The target was a protein annotated as a CheY-like chemotaxis protein/DNA-binding XRE family transcriptional regulator.

Target sequence: MLSAAELVARIRVATGDTQEGLARRLGVSYPTINSWERGRSEPHQSRRRELAEFAASLGITEELKVLVIDDDPVTAELVRAAATDVDASVVVDSALDGWEGLIKCGSMHPQVIFLDVMMPGIDGLEVARRLPQVDGLGDVQIIFVTASQSLDVLARTAEAGNAVILKPLELDALATVMSRALRGEQVA

Starting binder sequence: SKEELKKLEKKYNKAYESYEKLAAEYEEKAKNGDEDENLKKQVEHLAEKLFKLIEKMRKLRKEIKAAQ

Co-folded model of the target and the binder:
């Protein structure tokens, strides 16, 4: 997925618009366009989608990005398989630990993260706590995955307020949750 | 058919339980300095079986959707 800064820049090249011209075209203020292009802010999901749709009409393609953070490689394969049912533009990447996952969030800027709760080293709840500190990430949706139904694990994930899915994962459930999250719907 | 898919899903779930158990056992031994090579190979073989089952399920789901 391109950042709002990169989308705006590519759109302006394609149309020849100034920032002011593009602001008029999109029905937003000039300071808003400037802030997006300089990387100082990100549009909300609905405005982000409108920007991406306009870019697509100009031939500027964009990938829908999903990251799997799980030390179990089978999780990533199942998510990749589910993604083929969701949208051809979905790109899935994976990280085998929480630190690698945080690094990839900063470079990939995923829209959806499937996040294992129980990992050695930094666990999934700690990763989720650190995600707001990642520059340029925007409104990412985190979906916890876990093999555990223990009351302690469920209580800790409930405090985080994100959706939780139990392993073993089912392709239909994954595709449904992934599709809803990529559309900006709240997955509970 | 949807019935075939349910059978594959049950087979996947059962294999996943075995895989998870052996993977956890290997990780515990490795944490204690015992890198049991035979157990590692068993875990790798189960992972490969799971990858094949995932692909079969994916293909069957596509066929079912195409028929609708």

Every structure here was computed, and the effect of each edit was inferred from those predictions, not measured.

## Candidate 1

We began with Y19M + F51L, and the modelled interface deteriorated sharply. In the starting binder, Y19 on helix 1 hydrogen-bonded to the target's D72 and lay against V74, while F51 on helix 2 covered the target's P73, V74 and E77. The candidate had no reliable docked pose, so there were no new contacts to inspect. Losing two aromatic rings and a hydroxyl from one small patch was a plausible cause, though neither edit could be blamed alone. The starting design remained the parent.

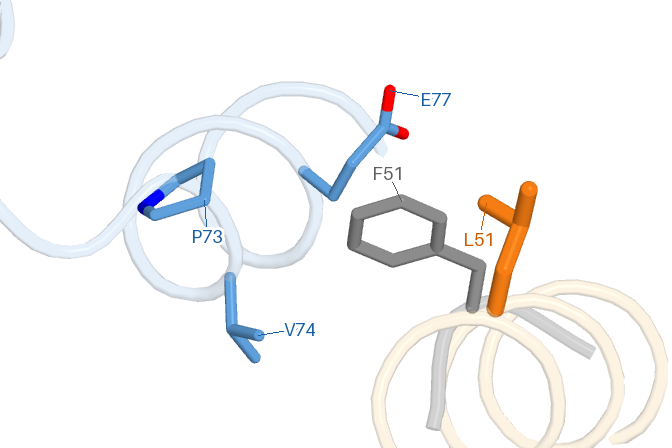
F51L, laid onto the parent's pose beside P73, V74 and E77, with the old side chain in gray, the new one in orange and target residues in blue. Only one of the repeated predictions is pictured each time, with dashes for its possible hydrogen bonds; some don't hold up in repeat predictions, and the text doesn't count them.

## Candidate 2

With F51K + R61K, the binder was predicted to bind far more weakly, and the model could not place it with confidence. On helix 2, R61 had formed salt bridges with the target's D85 and D172 and rested against L171. Lysine kept the charge but lacked arginine's broad guanidinium group, which is well suited to spanning two carboxylates. The other lysine put a charge where F51 had covered proline and valine. Either could have done the damage, and both were dropped.

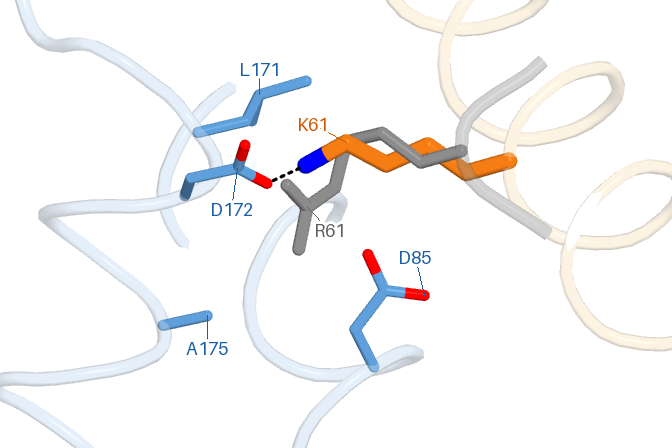
R61K with target residues D85, L171, D172 and A175.

## Candidate 3

Next came N13I + K65Y, which left the modelled interaction about as strong as before. Isoleucine on helix 1 sat against the target's P168, just as asparagine had. Near the end of helix 2, a glancing contact between K65 and the target's D85 became an equally faint one between tyrosine and D172. Little was gained or lost, and the parent stayed.

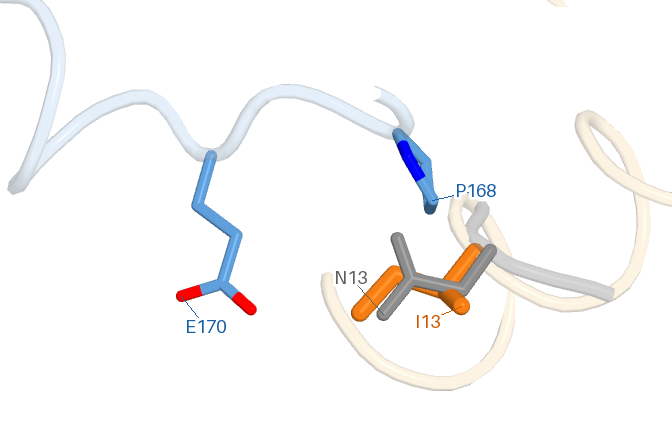
N13I near the target's P168 and E170.

## Candidate 4

Y12E + F51R made the binder much less likely to bind, by the model, and no dependable pose emerged. Y12, on helix 1, had leaned on the target's L78, so both edits replaced a ring on a largely nonpolar surface with a charge. Burying a charge usually carries a desolvation cost, which the acidic E77 near the binder's position 51 might not have repaid. We kept the parent.

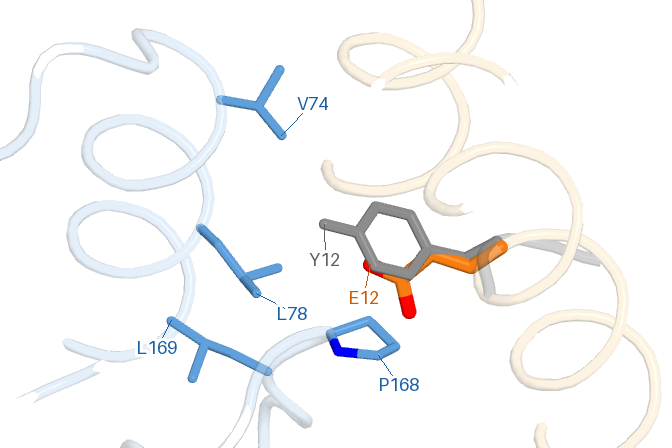
Y12E overlaid on the parent's pose, with the target's V74, L78, P168 and L169.

## Candidate 5

The pair Y19R + M57I was predicted to be harmful and was set aside. M57, on helix 2, had only grazed the target's L171, whereas Y19 had engaged both D72 and V74. Arginine might in principle have paired with D72, but the placement was too uncertain to show that. The loss of tyrosine was the more obvious suspect, although β-branched isoleucine could also have disturbed the binder's helix.

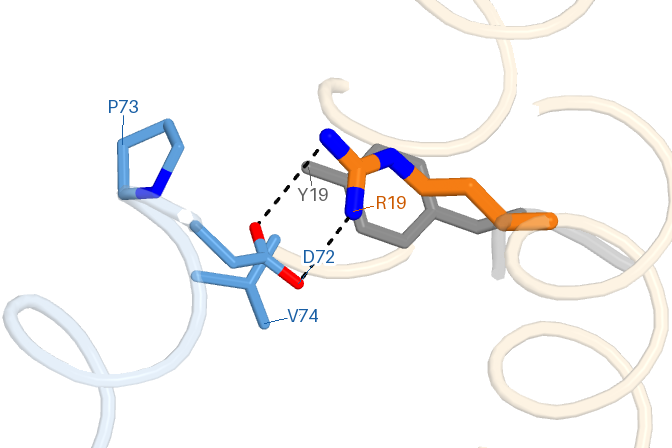
Y19R beside D72, P73 and V74 of the target.

## Candidate 6

With A47M + R58L, both on helix 2, the modelled interface improved. A47 had scarcely reached the target's V74, and the longer methionine now settled against P73. Leucine kept the contacts R58 had made with the target's A81 and T84 and added one with D85. Elsewhere, the binder's E9 no longer sat close to the like-charged D172 of the target.

Nonpolar side chains seemed a good match for the proline ring and the methyl groups along this target helix, though the credit could not be divided between the edits. This candidate became the parent.

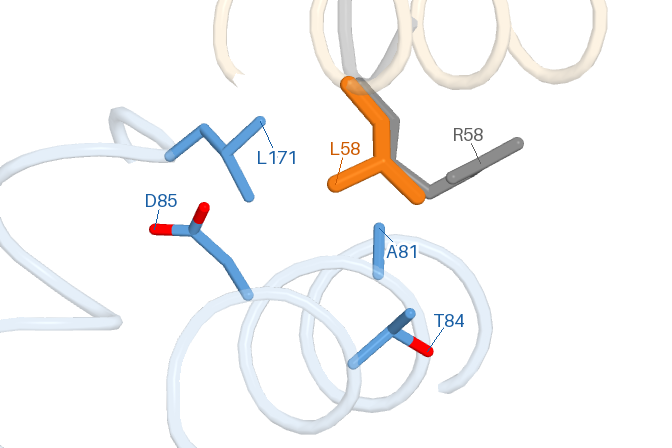
R58L with the target's A81, T84, D85 and L171.

## Candidate 7

The single edit K62Q made the modelled interaction stronger and was carried forward. Lysine, late in helix 2, had brushed the target's T84, and glutamine brushed both T84 and D85. Next door, the binder's R61 now also packed against D85, while Y12 loosened its contact with the target's L78. The benefit belonged to this edit, but such small shifts did not clearly explain it. A subtle reseating of the helix was one possibility.

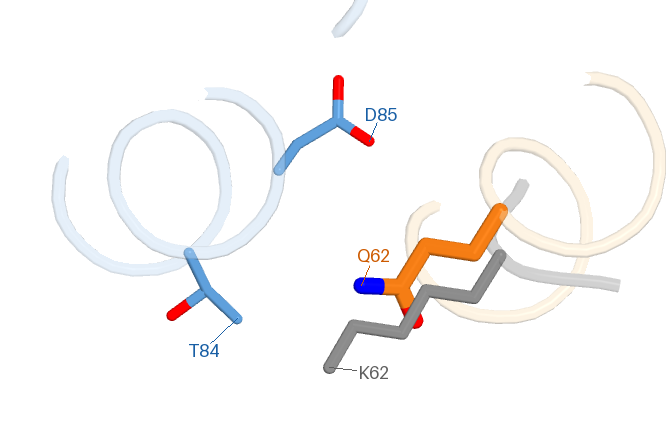
K62Q next to target residues T84 and D85.

## Candidate 8

After Y12M + Y16L, predicted binding was much weaker, with no trustworthy pose, so the parent was retained. By now the binder's Y12 touched the target only lightly. Y16, one turn along helix 1, hydrogen-bonded to the target's D72 and nestled among V74, K167 and P168, linking two stretches of the target chain. Leucine could supply neither that hydrogen bond nor the broad face of a ring. That pointed toward Y16L as the costlier edit, although it was not tested alone.

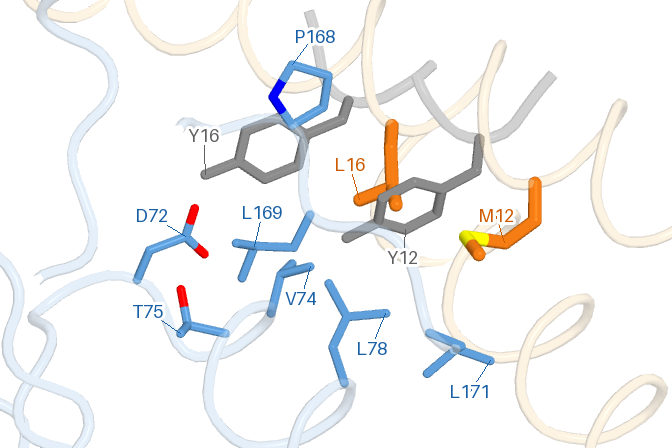
Y16L and Y12M among target residues including D72, V74, L78 and P168.

## Candidate 9

Y12F + E27K was predicted to bind more tightly and took over as the parent. Where Y12 had skimmed the target's V74, L78, P168 and L169, phenylalanine made firmer contact with V74 and L78. Farther along helix 1, E27 had sat near the target's D71, acid beside acid, and lysine turned that repulsion into a salt bridge. Both changes made chemical sense, one shedding a hydroxyl beside nonpolar residues and the other matching a charge, but their shares of the gain were unknown.

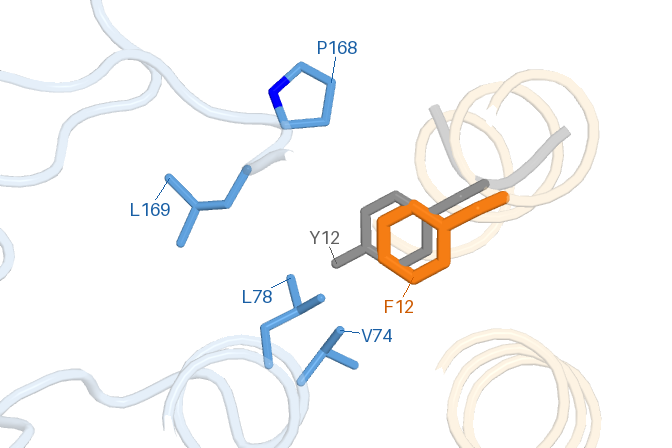
Y12F with V74, L78, P168 and L169 of the target.

## Candidate 10

The edits N13P + E17N, both on helix 1, were predicted to be helpful, and the pair joined the parent. In the previous parent N13 had only grazed the target's P168, and proline now packed against it. E17 had made no consistent contact, while asparagine just reached P168. Meanwhile, the binder's F12 eased away from the target's V74.

The fit between the prolines may have helped, as may the removal of an acid facing an acidic region. Still, isoleucine at position 13 had touched P168 in candidate 3 without a gain, so contact alone was an incomplete explanation. Proline also tends to kink helices, which made this a result to generalize cautiously.

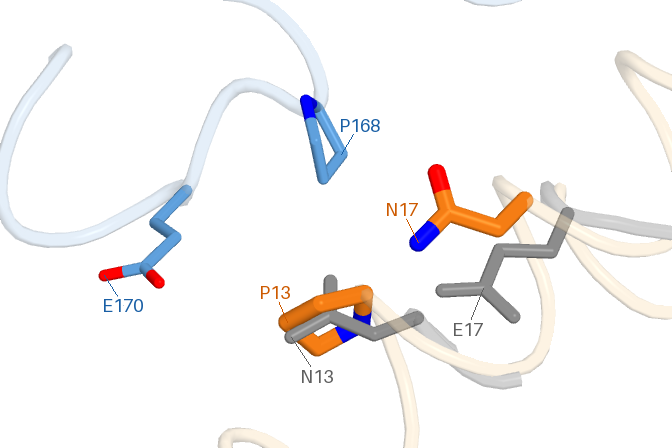
N13P and E17N near the target's P168 and E170.

## Candidate 11

I54F + R61H weakened the modelled interaction greatly, leaving the binder without a convincing position. I54, in the middle of helix 2, had fitted against the target's E77 and L78, where a bulkier ring may have been crowded. Histidine, shorter than arginine and mostly uncharged at neutral pH, was unlikely to preserve the salt bridges to the target's D85 and D172. Neither edit was kept.

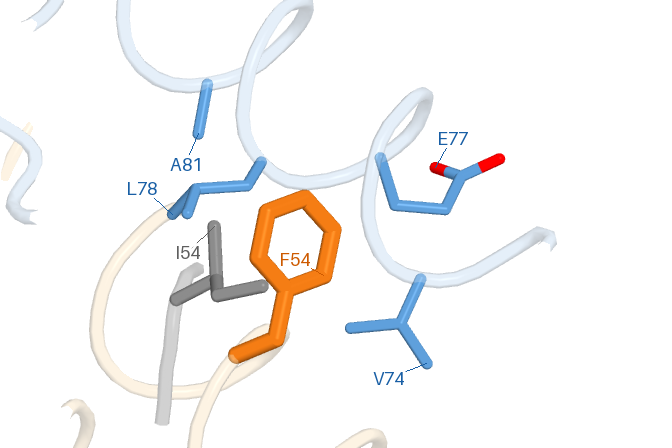
I54F with target residues V74, E77, L78 and A81.

## Candidate 12

By the model, A15T + S18E was harmless but brought no gain. Both positions lay on helix 1, and neither made lasting contact with the target before or after the edits, which fitted the flat result. The parent was unchanged.

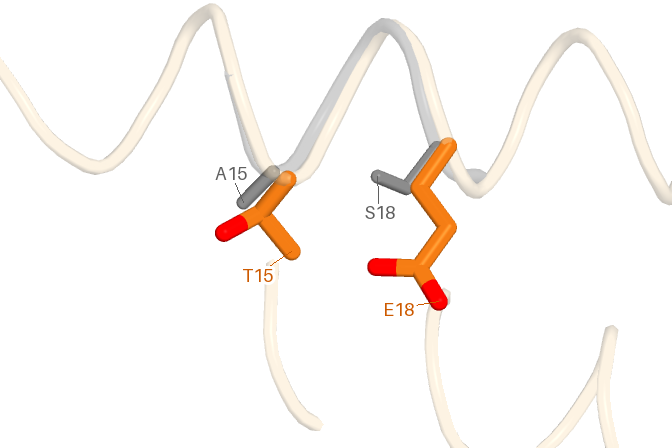
A15T and S18E, with no target residue close enough to draw.

## Candidate 13

With F12Y + I54K, the modelled interface deteriorated severely and the docking became unreliable. Both F12 and I54 of the binder had rested on the target's L78. Tyrosine at position 12 had been compatible with a well-defined interface in earlier parents, so suspicion fell mainly on the lysine. Despite the target's E77 nearby, a charged side chain probably made a poor cover for L78. The pair was discarded.

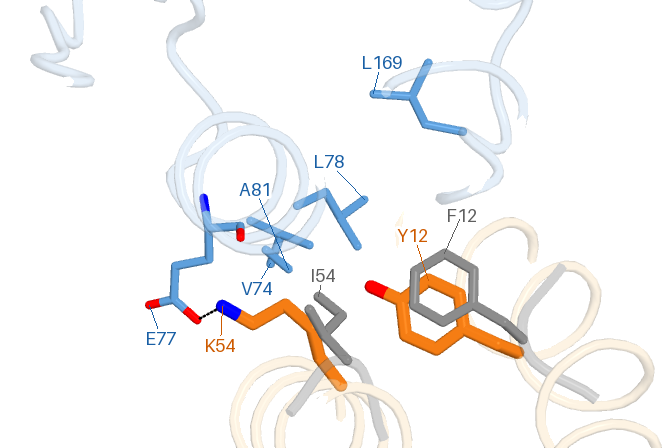
I54K and F12Y with the target's V74, E77, L78, A81 and L169.

## Candidate 14

Y19F, on its own, was predicted to bind more weakly and was not adopted. Phenylalanine still lay against the target's V74, but both the hydrogen bond and the packing with D72 disappeared. Since only a hydroxyl had been removed, this was good evidence that the model valued that polar link. Compare the binder's position 12, where the same substitution had been part of a favorable pair: that ring faced mostly nonpolar neighbors, while this one had a carboxylate to engage.

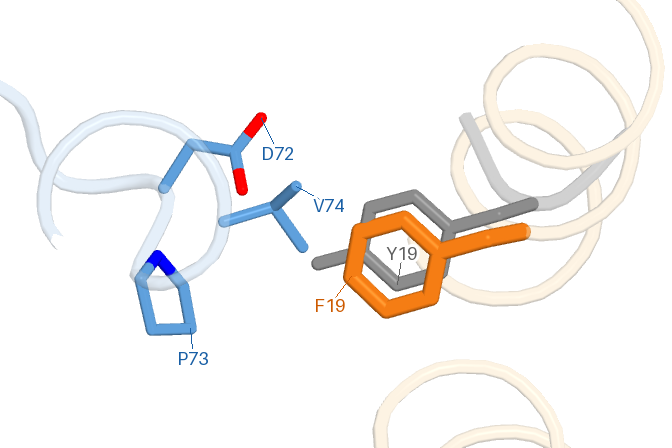
Y19F beside the target's D72, P73 and V74.

## Candidate 15

For A24K + E48Q, predicted binding was essentially unchanged. Position 24 on helix 1 and position 48 on helix 2 stayed clear of the target with either set of side chains. Making the binder more positive evidently achieved little without a partner in reach, and the parent stood.

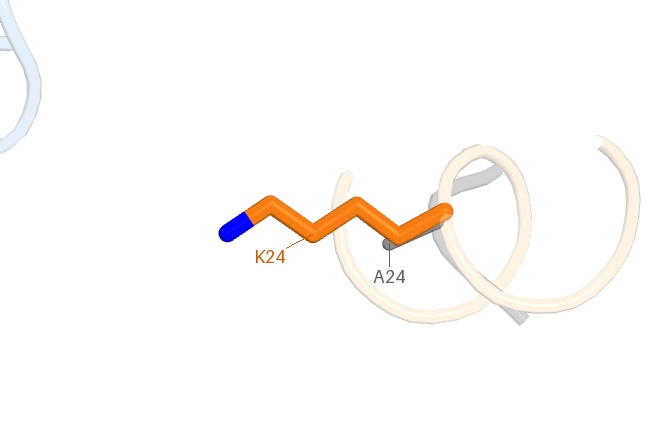
A24K, which has no target residue near enough to be shown.

## Candidate 16

S18E + E48Q left the binder about as likely to bind, by the model. Each edit had appeared in an earlier neutral pair, and again neither position engaged the target. In effect, a negative charge moved from helix 2 to helix 1, away from the interface. We stayed with the parent.

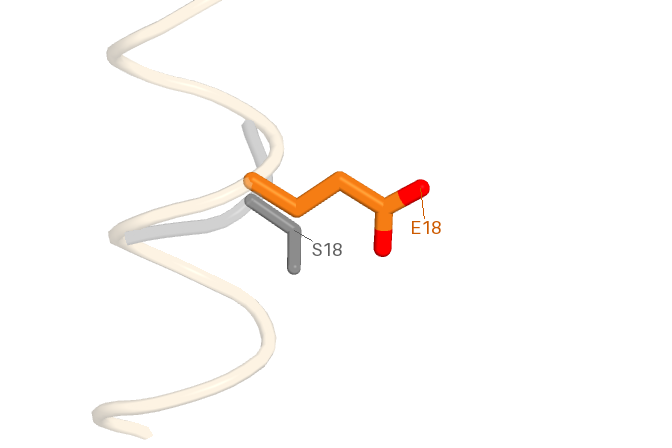
S18E, with no target residues within drawing distance.

## Candidate 17

With D34N + L50A, the modelled interface held roughly steady. Position 34, in the binder's connecting loop, made no regular contact as either residue. On helix 2, alanine still met the target's V74, as L50 had, while the binder's F12 regained its contact with V74 and Y16 packed against the target's D72. Those adjustments may have offset the smaller side chain. With no gain, the edits were left behind.

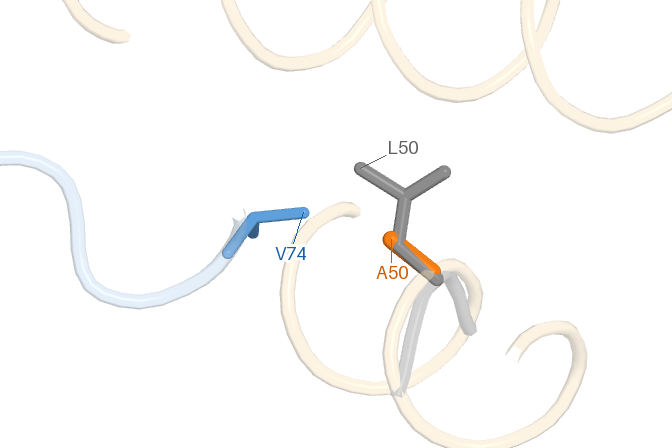
L50A next to the target's V74.

## The final design

The best design was candidate 10, which carried Y12F + N13P + E17N + E27K + A47M + R58L + K62Q. It had a confidently modelled interface and was predicted to bind far more tightly than the starting binder.

Final binder sequence: SKEELKKLEKKFPKAYNSYEKLAAEYKEKAKNGDEDENLKKQVEHLMEKLFKLIEKMLKLRQEIKAAQ

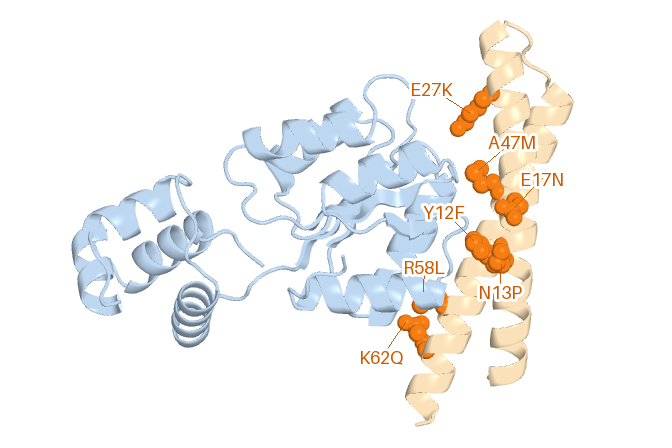
The whole final complex, with the target in pale blue, the binder in pale orange and the side chains that differ from the start as orange spheres.

## What this target wants

The predictions favored a nonpolar center over the target's P73, V74, L78 and A81. The binder covered it with F12, M47, F51, I54 and L58, while P13 met the target's P168. Position 50 also touched V74 but tolerated alanine.

Around that center, the model favored polar partners for the target's acids. The binder's Y16 and Y19 both hydrogen-bonded to D72, K27 paired with D71, and R61 bridged D85 and D172. In the final model, the binder's unedited K65 also engaged D85, through a salt bridge and a hydrogen bond to its backbone. Single edits supported two choices directly: tyrosine over phenylalanine at position 19, and glutamine over lysine at position 62.

The predictions argued against charges at binder positions 12, 51 and 54, and against replacing Y16, F51, I54 or R61, though all that evidence came from paired edits. Changes at positions 15, 18, 24, 34 and 48, away from the target, offered little. What the model favored was close nonpolar packing in the middle, with tyrosine hydroxyls and positive charges placed where they could reach a particular aspartate.